Fitting a nanobody to a Staphylococcaceae phosphodiesterase

The surface this nanobody comes to cover is a patch of helices and loops, rich in charged side chains, on a glycerophosphodiester phosphodiesterase family protein from Staphylococcaceae. Every structure and outcome here comes from computation, with none measured in the laboratory.

Target sequence: MHKLNEDIPLIHLINDKDVEKLNDKELERLSKFTYGLGFNKDVINEELVEKIHKHKLKVHVFTLNNEQEIKEMKDINVDGAFNNNP

Starting nanobody: DVQLVESGGGLVQAGGSLRVSCAASGRTYSSYNRGWFRQAPGKEREFVAAIRLRRGITYYADSVKGRFTISRDSAKNTVYLQMNSLKPEDTAVYYCAANYAFIRSYLQNPEKMKYWGQGTQVTVSS

Modelled complex:
């Protein structure tokens, strides 16, 4: 590890319409060049998080409006939960 | 995408029971969360019950809690609403709905649901 910018993980944002395209082959391909995937809270659920984690990718979720939503994301093991878009 | 077909509606006496079903089909995720909503004539569509399919966590409107039970049969990709101790105010068209999202406030809000069935009429006579 070295430069500060190189320590910042790359999060690849997934358009809502592309979520259904995230099969095992696509996730394995993404894992080759990104640290994690970013999703709108509208399209994330437990099964999707588990599937992504199976490929050693992190899951970030945007945009959370309140404490209850944060707790719900933590409950399903989301790795990053943010109150604004990245 | 997801297609939803409700069945099991009908006419029942007050105090009786009825079970409605929602069968889902399509290419998409078996983990789509399901909700039941209802709409009486002249009223807005209102939340009845929801289930997070992956974990089996359920939510109910206060007006039906203790009387209605939502359940699932994952092998048939079907969700049920068992309605007991029915009252005339339960008379409505019952709609099945589905969403990717698992957030409780979304599952309780008809404007947040992505897919809807055509509805099944439940009529409770006094």
């Amino acid at each position: 590890m070295h430069k500060l910018n190189e320590d910042i993980p790359l999060i690849h944002l997934i358009n809502d319409k592309d979520v259904e395209k995230l099969n095992d082959k696509e996730l394995e391909r993404l894992s080759k060049f990104t640290y994690g995937l970013g999703f709108n809270k509208d399209v994330i659920n437990e099964e999707l998080v588990e599937k992504i984690h199976k490929h050693k990718l992190k899951v970030h979720v945007f945009t959370l409006n309140n404490e209850q939503e944060i707790k719900e994301m933590k409950d399903i093991n989301v790795d990053g939960a943010f109150n604004n878009n990245p | 995408d997801v297609q939803l077909v409700e069945s099991g509606g009908g006419l029942v006496q007050a105090g009786g029971s009825l079970r409605v079903s929602c069968a889902a089909s399509g290419r998409t995720y078996s983990s789509y969360n399901r909700g039941w909503f209802r709409q009486a004539p002249g009223k807005e569509r209102e939340f009845v019950a929801a289930i997070r399919l992956r974990r089996g966590i359920t939510y109910y409107a206060d007006s039906v809690k203790g009387r209605f039970t939502i359940s699932r049969d994952s092998a048939k990709n079907t969700v049920y609403l068992q309605m007991n101790s029915l009252k005339p105010e339960d008379t409505a068209v019952y709609y099945c709905a589905a969403n990717y999202a698992f957030i409780r406030s979304y599952l309780q809000n008809p404007e947040k649901m992505k897919y809807w069935g055509q509805g099944t009429q439940v009529t409770v006579s006094s």

Residues are numbered sequentially along each chain, without an antibody numbering scheme. Mutations are always in the nanobody, within its binding loops CDR1, CDR2 and CDR3. Each round is compared with the reference, the best design so far, and its mutations are kept only if it becomes the new reference.

What do Y100L and F102Y in CDR3 do to the starting design? Predicted binding is improved, and this becomes the reference. The start has no reliable placement on the target. Now the backbones of L100 and Y102 hydrogen-bond to target N45 and I44, respectively. Y102 also lies against N45, E46, E72, M73, D75 and I76 and hydrogen-bonds to D75. Tyrosine plausibly suits this mix of greasy and acidic neighbours, though the two mutations share the credit.

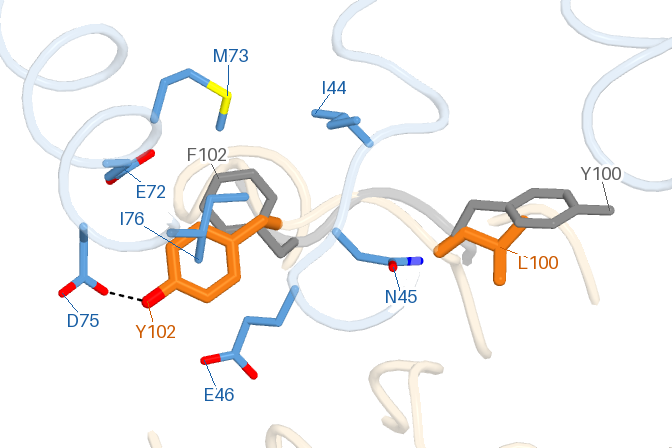
F102Y and Y100L, with old side chains gray, new ones orange and target residues, including I44, N45, M73 and D75, blue. In every panel, a dashed line is a polar contact in that particular model; the discussion ignores those that don't recur across predictions.

How does S31K in CDR1 fare with I103N in CDR3? The pair scores far below the reference. S31 hydrogen-bonds to target E47, and I103 rests against target K41, E69 and M73, but the variant cannot be placed reliably. Polar asparagine may be a poor partner for methionine and the carbon stems of the charged residues.

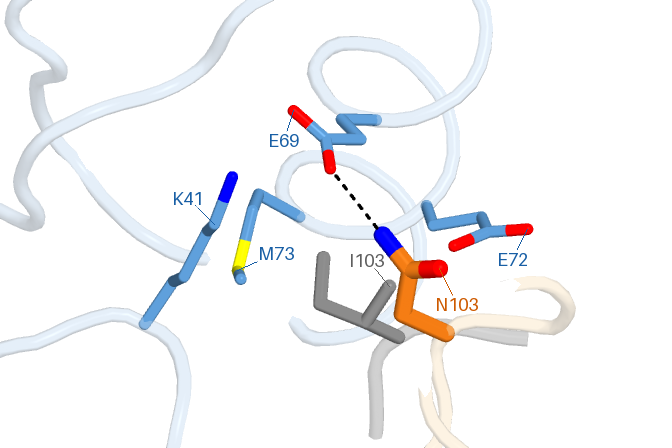
I103N beside target K41, E69, E72 and M73.

What about R55A in CDR2 with S105G in CDR3? Predicted binding is sharply reduced, and no dependable pose remains. Alanine cannot make the salt bridges of R55 to target E46 and D75. That seems the likelier cause, since S105 only grazes target E69, although glycine could also loosen the loop.

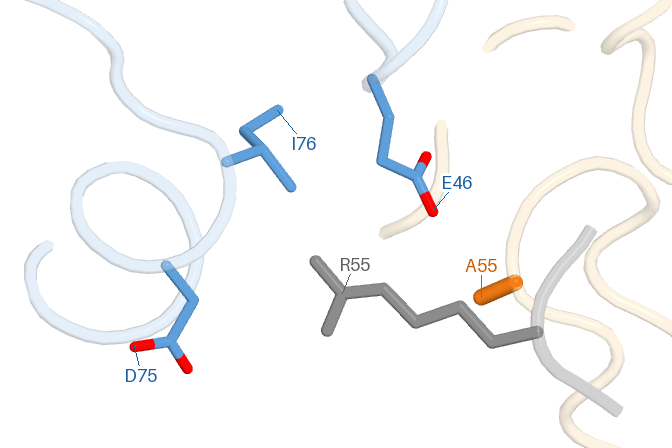
R55A near target E46, D75 and I76.

What happens with S31T and I103S? The design falls far below the reference and has no settled position. Threonine keeps a hydroxyl like the one S31 offers target E47, whereas serine gives up most of the isoleucine bulk against target M73, so suspicion leans toward I103S.

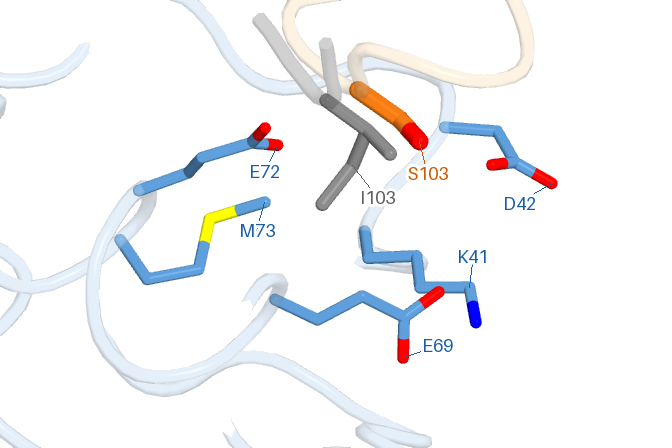
I103S with target K41, D42, E69, E72 and M73.

And if the pair is S31D and I103T? Predicted binding is again greatly reduced, with no trustworthy pose. Aspartate brings a negative charge toward target E47, and threonine is smaller and more polar than isoleucine. Either could be responsible.

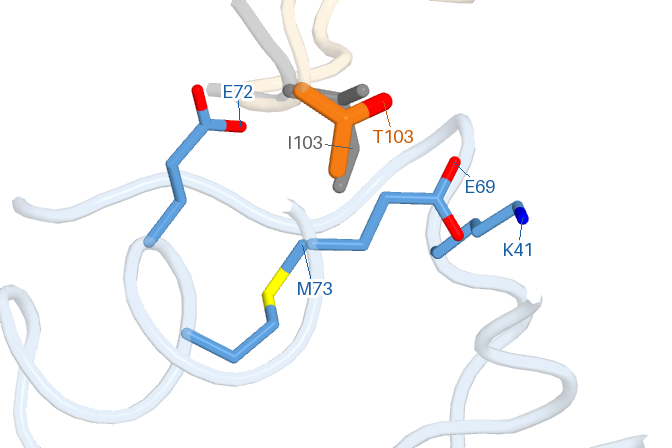
I103T among target K41, E69, E72 and M73.

Where do I103L and Y106H, both in CDR3, leave the design? It scores below the reference. Leucine keeps the isoleucine's contacts and adds target E72. Histidine retains the tyrosine's hydrogen bond to target D42 but no longer reaches K41, and binder R55 loses its salt bridge to D75. These losses may outweigh the gain.

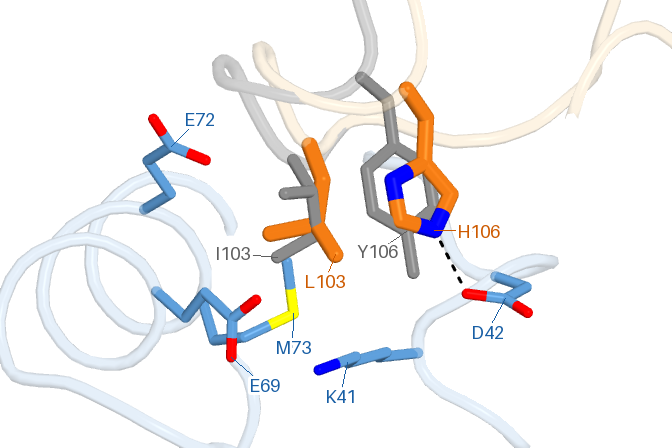
I103L and Y106H with target K41, D42, E69, E72 and M73.

What does A101S in CDR3 do alone? It scores above the reference and is carried forward. Like alanine, serine sits against target D42, but it adds a hydrogen bond to the backbone of K41. Binder S30 also gains one to target E47. A small polar side chain appears to suit this spot beside the target's loop.

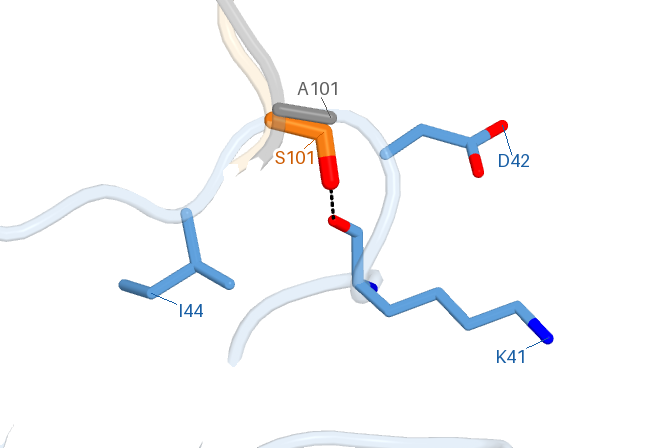
A101S next to target K41, D42 and I44.

How do S31E and R55K compare with this reference? Predicted binding is reduced. E31 loses the serine's backbone hydrogen bond to target E47 and hardly meets it, perhaps because like charges repel. K55 bridges to target E46 alone, where arginine's broader charged group also reaches D75. The bond from binder S30 to E47 disappears too.

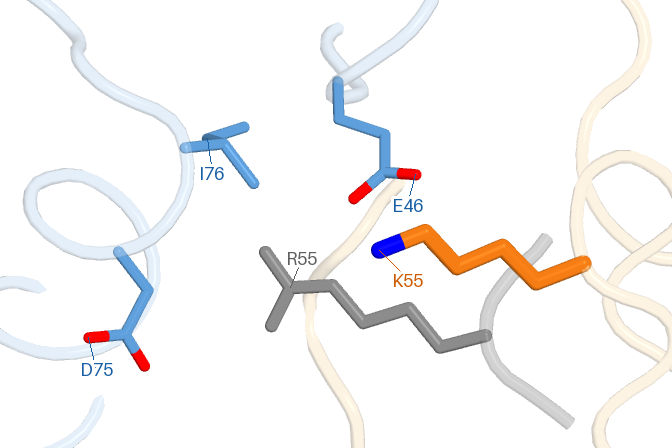
R55K facing target E46, D75 and I76.

What if R55K comes with Y106Q instead? This variant scores far below the reference. Lysine touches target E46 but makes neither salt bridge, and glutamine touches target D42 without the tyrosine's hydrogen bond. Binder Y102 also loses its bond to D75. Weaker pairing with these acids probably explains the drop.

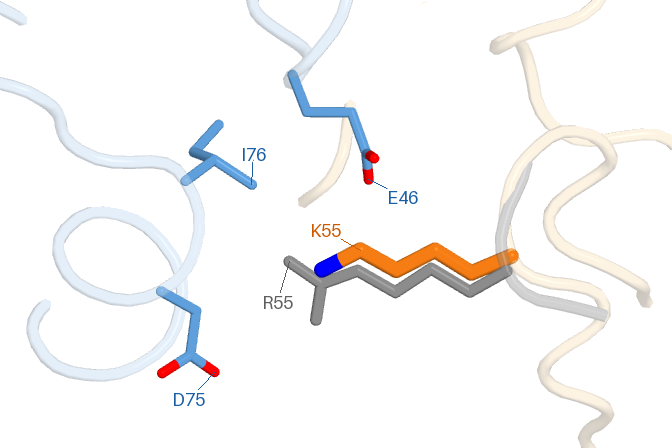
R55K beside target E46, D75 and I76.

What comes of combining S31D with I103L? Predicted binding is heavily reduced, and the pose becomes uncertain. Leucine has already been modelled in place against target M73, so an aspartate near target E47 is the stronger suspect.

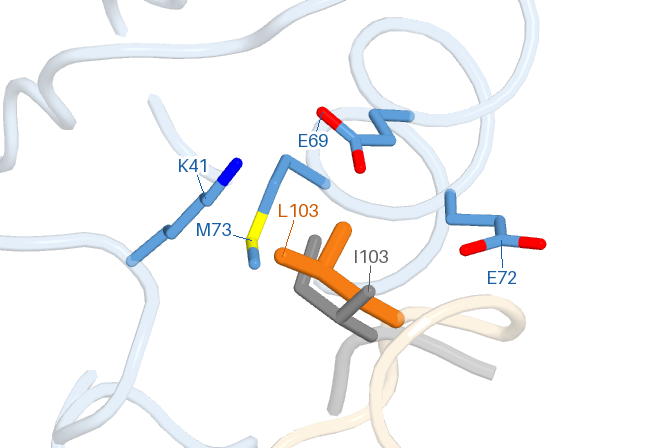
I103L near target K41, E69, E72 and M73.

How does the design respond to Y29D and S31T in CDR1? It scores above the reference and replaces it. Y29 and S31 both touch target E47, yet neither replacement holds a steady contact. Binder Y32 instead settles against target N45 and E46, hydrogen-bonding to E46, while the S30 bond to E47 and the R55 bridge to D75 are lost. This exchange does not clearly explain the gain.

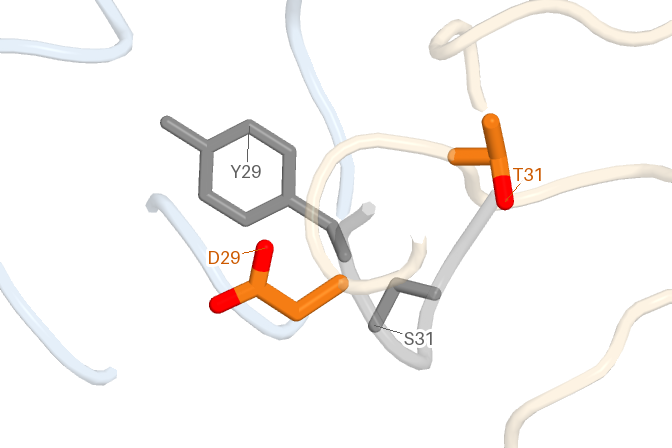
S31T and Y29D, with the old binder laid onto the new pose and no target residue close enough to draw.

What is the effect of Y106S by itself? Predicted binding is reduced. Serine keeps the hydrogen bond to target D42 but loses the ring's packing against it. That loss seems to matter here, even though binder K112 gains a salt bridge to D42 and R55 regains one to D75.

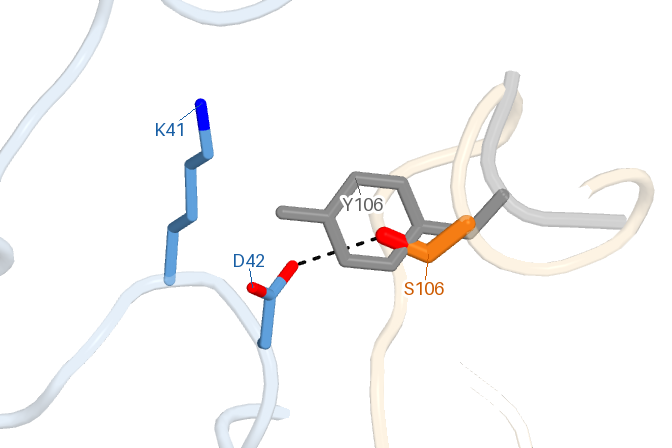
Y106S with target K41 and D42.

How do R27K in CDR1 and I103P fare? They score far below the reference, leaving no credible pose. In the reference, R27 forms a salt bridge with target E20, and I103 leans on K41 and E69. Lysine keeps the charge, while proline restricts the backbone and may distort CDR3.

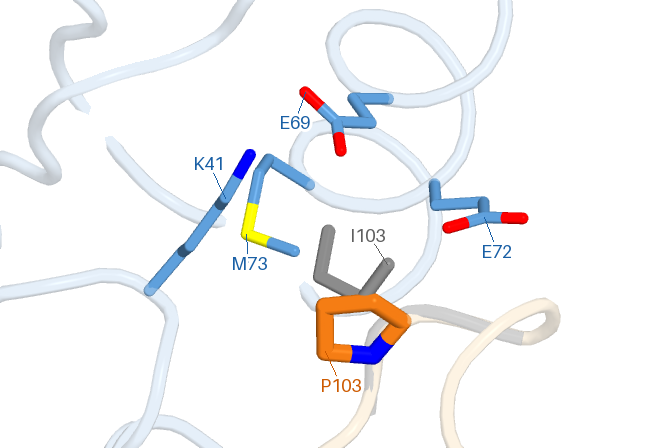
I103P amid target K41, E69, E72 and M73.

What if Y106S is joined by I57D in CDR2? Predicted binding is improved, and both mutations enter the reference. S106 again hydrogen-bonds to target D42. Since Y106S alone scores lower, the gain points to I57D, yet neither residue at 57 steadily touches the target. The effect may be indirect: binder T31 gains hydrogen bonds to target N45 and E47, while R27 loses its bridge to E20 and Y32 its bond to E46.

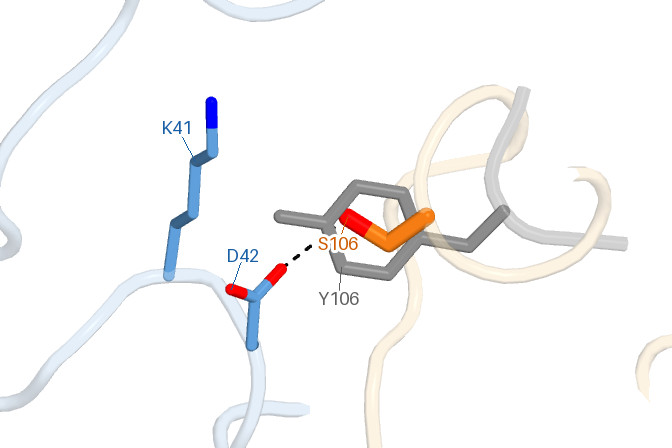
Y106S beside target K41 and D42.

What follows from R54Y in CDR2 and S105R? The design drops far below the reference. Y54 lies against target E46, E47 and E50, but trades the arginine's salt bridge to E50 for a hydrogen bond. R105 loses the serine's bond to target E69 and finds no steady partner, and binder T31 loses its bonds. Positive charge apparently needs the right placement, even among acids.

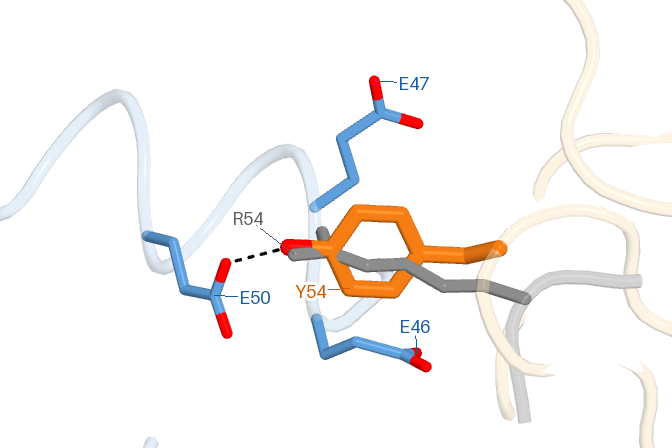
R54Y with target E46, E47 and E50.

How does Y32V in CDR1 do alongside I103N? Predicted binding is greatly reduced, and the nanobody cannot be placed with confidence. Valine cannot supply the hydrogen bond that Y32 now makes to target E20, and asparagine again removes a hydrophobic partner for target M73. Both may contribute.

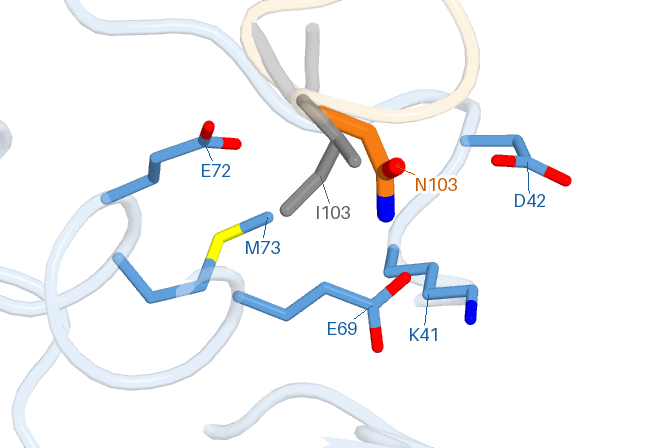
I103N near target K41, D42, E69, E72 and M73.

What about Y102F together with I103L? The result scores below the reference. F102 keeps the backbone bond to target I44 but loses contact with E46 and D75, including the hydrogen bond to D75. L103 adds target E72, while binder T31 loses its bonds to N45 and E47. The missing tyrosine hydroxyl is a plausible cause.

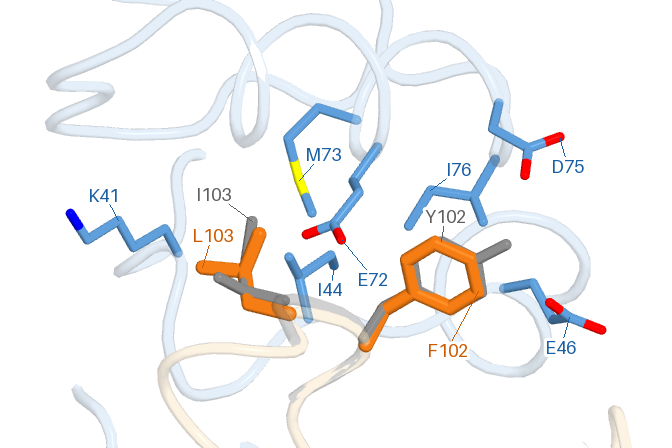
Y102F and I103L with target I44, E46, E72, M73 and D75.

And I103L with D29L? Predicted binding is improved, making this the reference. D29 only brushes target E20, E47 and K51, whereas L29 nestles against E20, K21 and N23 and bonds to E20 through its backbone. Binder T28 also meets E20, and L103 again adds E72. Removing a charge near acids may help CDR1 settle, but neither mutation is tested alone.

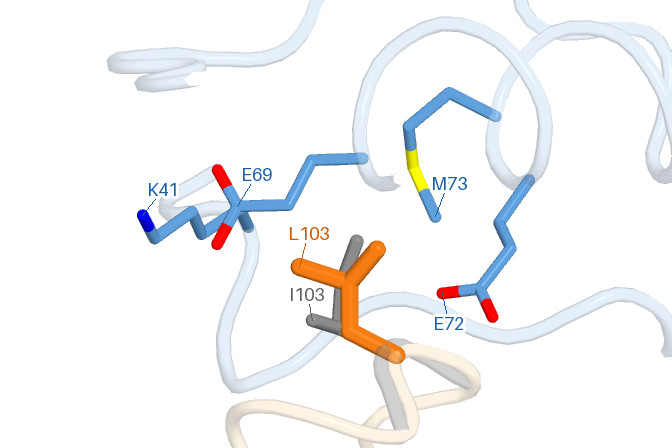
I103L against target K41, E69, E72 and M73.

What do Y102L and L103D bring? The variant scores far below the reference and has no reliable pose. Leucine lacks the ring that spreads over target M73 and I76 and the hydroxyl that meets D75. Aspartate puts a negative charge near target E69 and E72, where repulsion is likely.

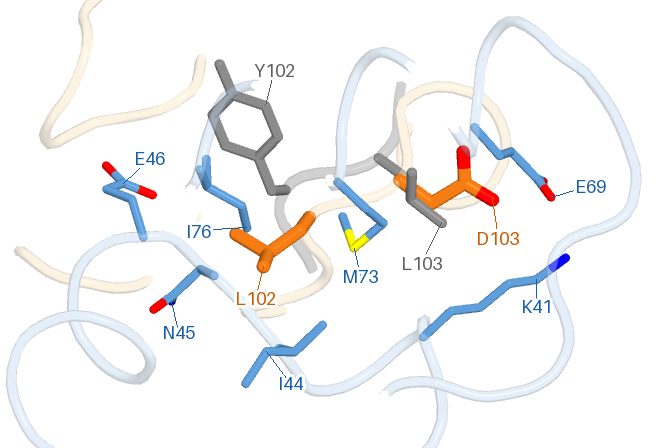
Y102L and L103D, laid onto the earlier design's pose, with target K41, I44, E46, E69, M73 and I76.

The best design overall comes from the D29L and I103L round. It scores far above the start and has a confidently predicted interface, carrying Y29L, S31T, I57D, Y100L, A101S, F102Y, I103L and Y106S.

Final nanobody: DVQLVESGGGLVQAGGSLRVSCAASGRTLSTYNRGWFRQAPGKEREFVAAIRLRRGDTYYADSVKGRFTISRDSAKNTVYLQMNSLKPEDTAVYYCAANLSYLRSSLQNPEKMKYWGQGTQVTVSS

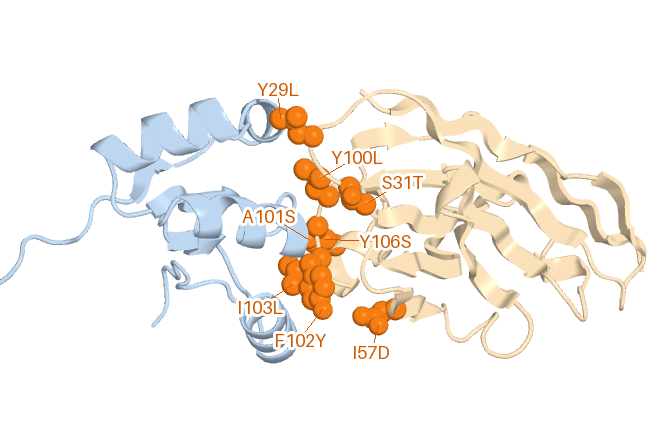
The whole final complex, with the target pale blue, the binder pale orange and side chains that differ from the start as orange spheres.

The predictions favor a CDR3 that follows the target loop from K41 to N45. Binder L100 packs against target V19 and V43, serine at 101 bonds to the K41 backbone, and tyrosine at 102 covers M73 and I76 while bonding to I44 and D75. Position 103 suits leucine or isoleucine against target M73. Every variant with a polar residue or proline there loses its pose, though always alongside another mutation.

Around this core, the predictions favor well-placed partners for the target's acids. Binder R54 pairs with E50, R55 with D75, R52 and R104 with E72, and K112 with D42, while the hydroxyls of T31, Y32, S105 and S106 reach E47, E20, E69 and D42, respectively. Leucine at 29 adds packing near target E20. The modelled results argue against charged residues at 31, replacing the arginines at 54 and 55, and giving up tyrosine at 102 or hydrophobic bulk at 103.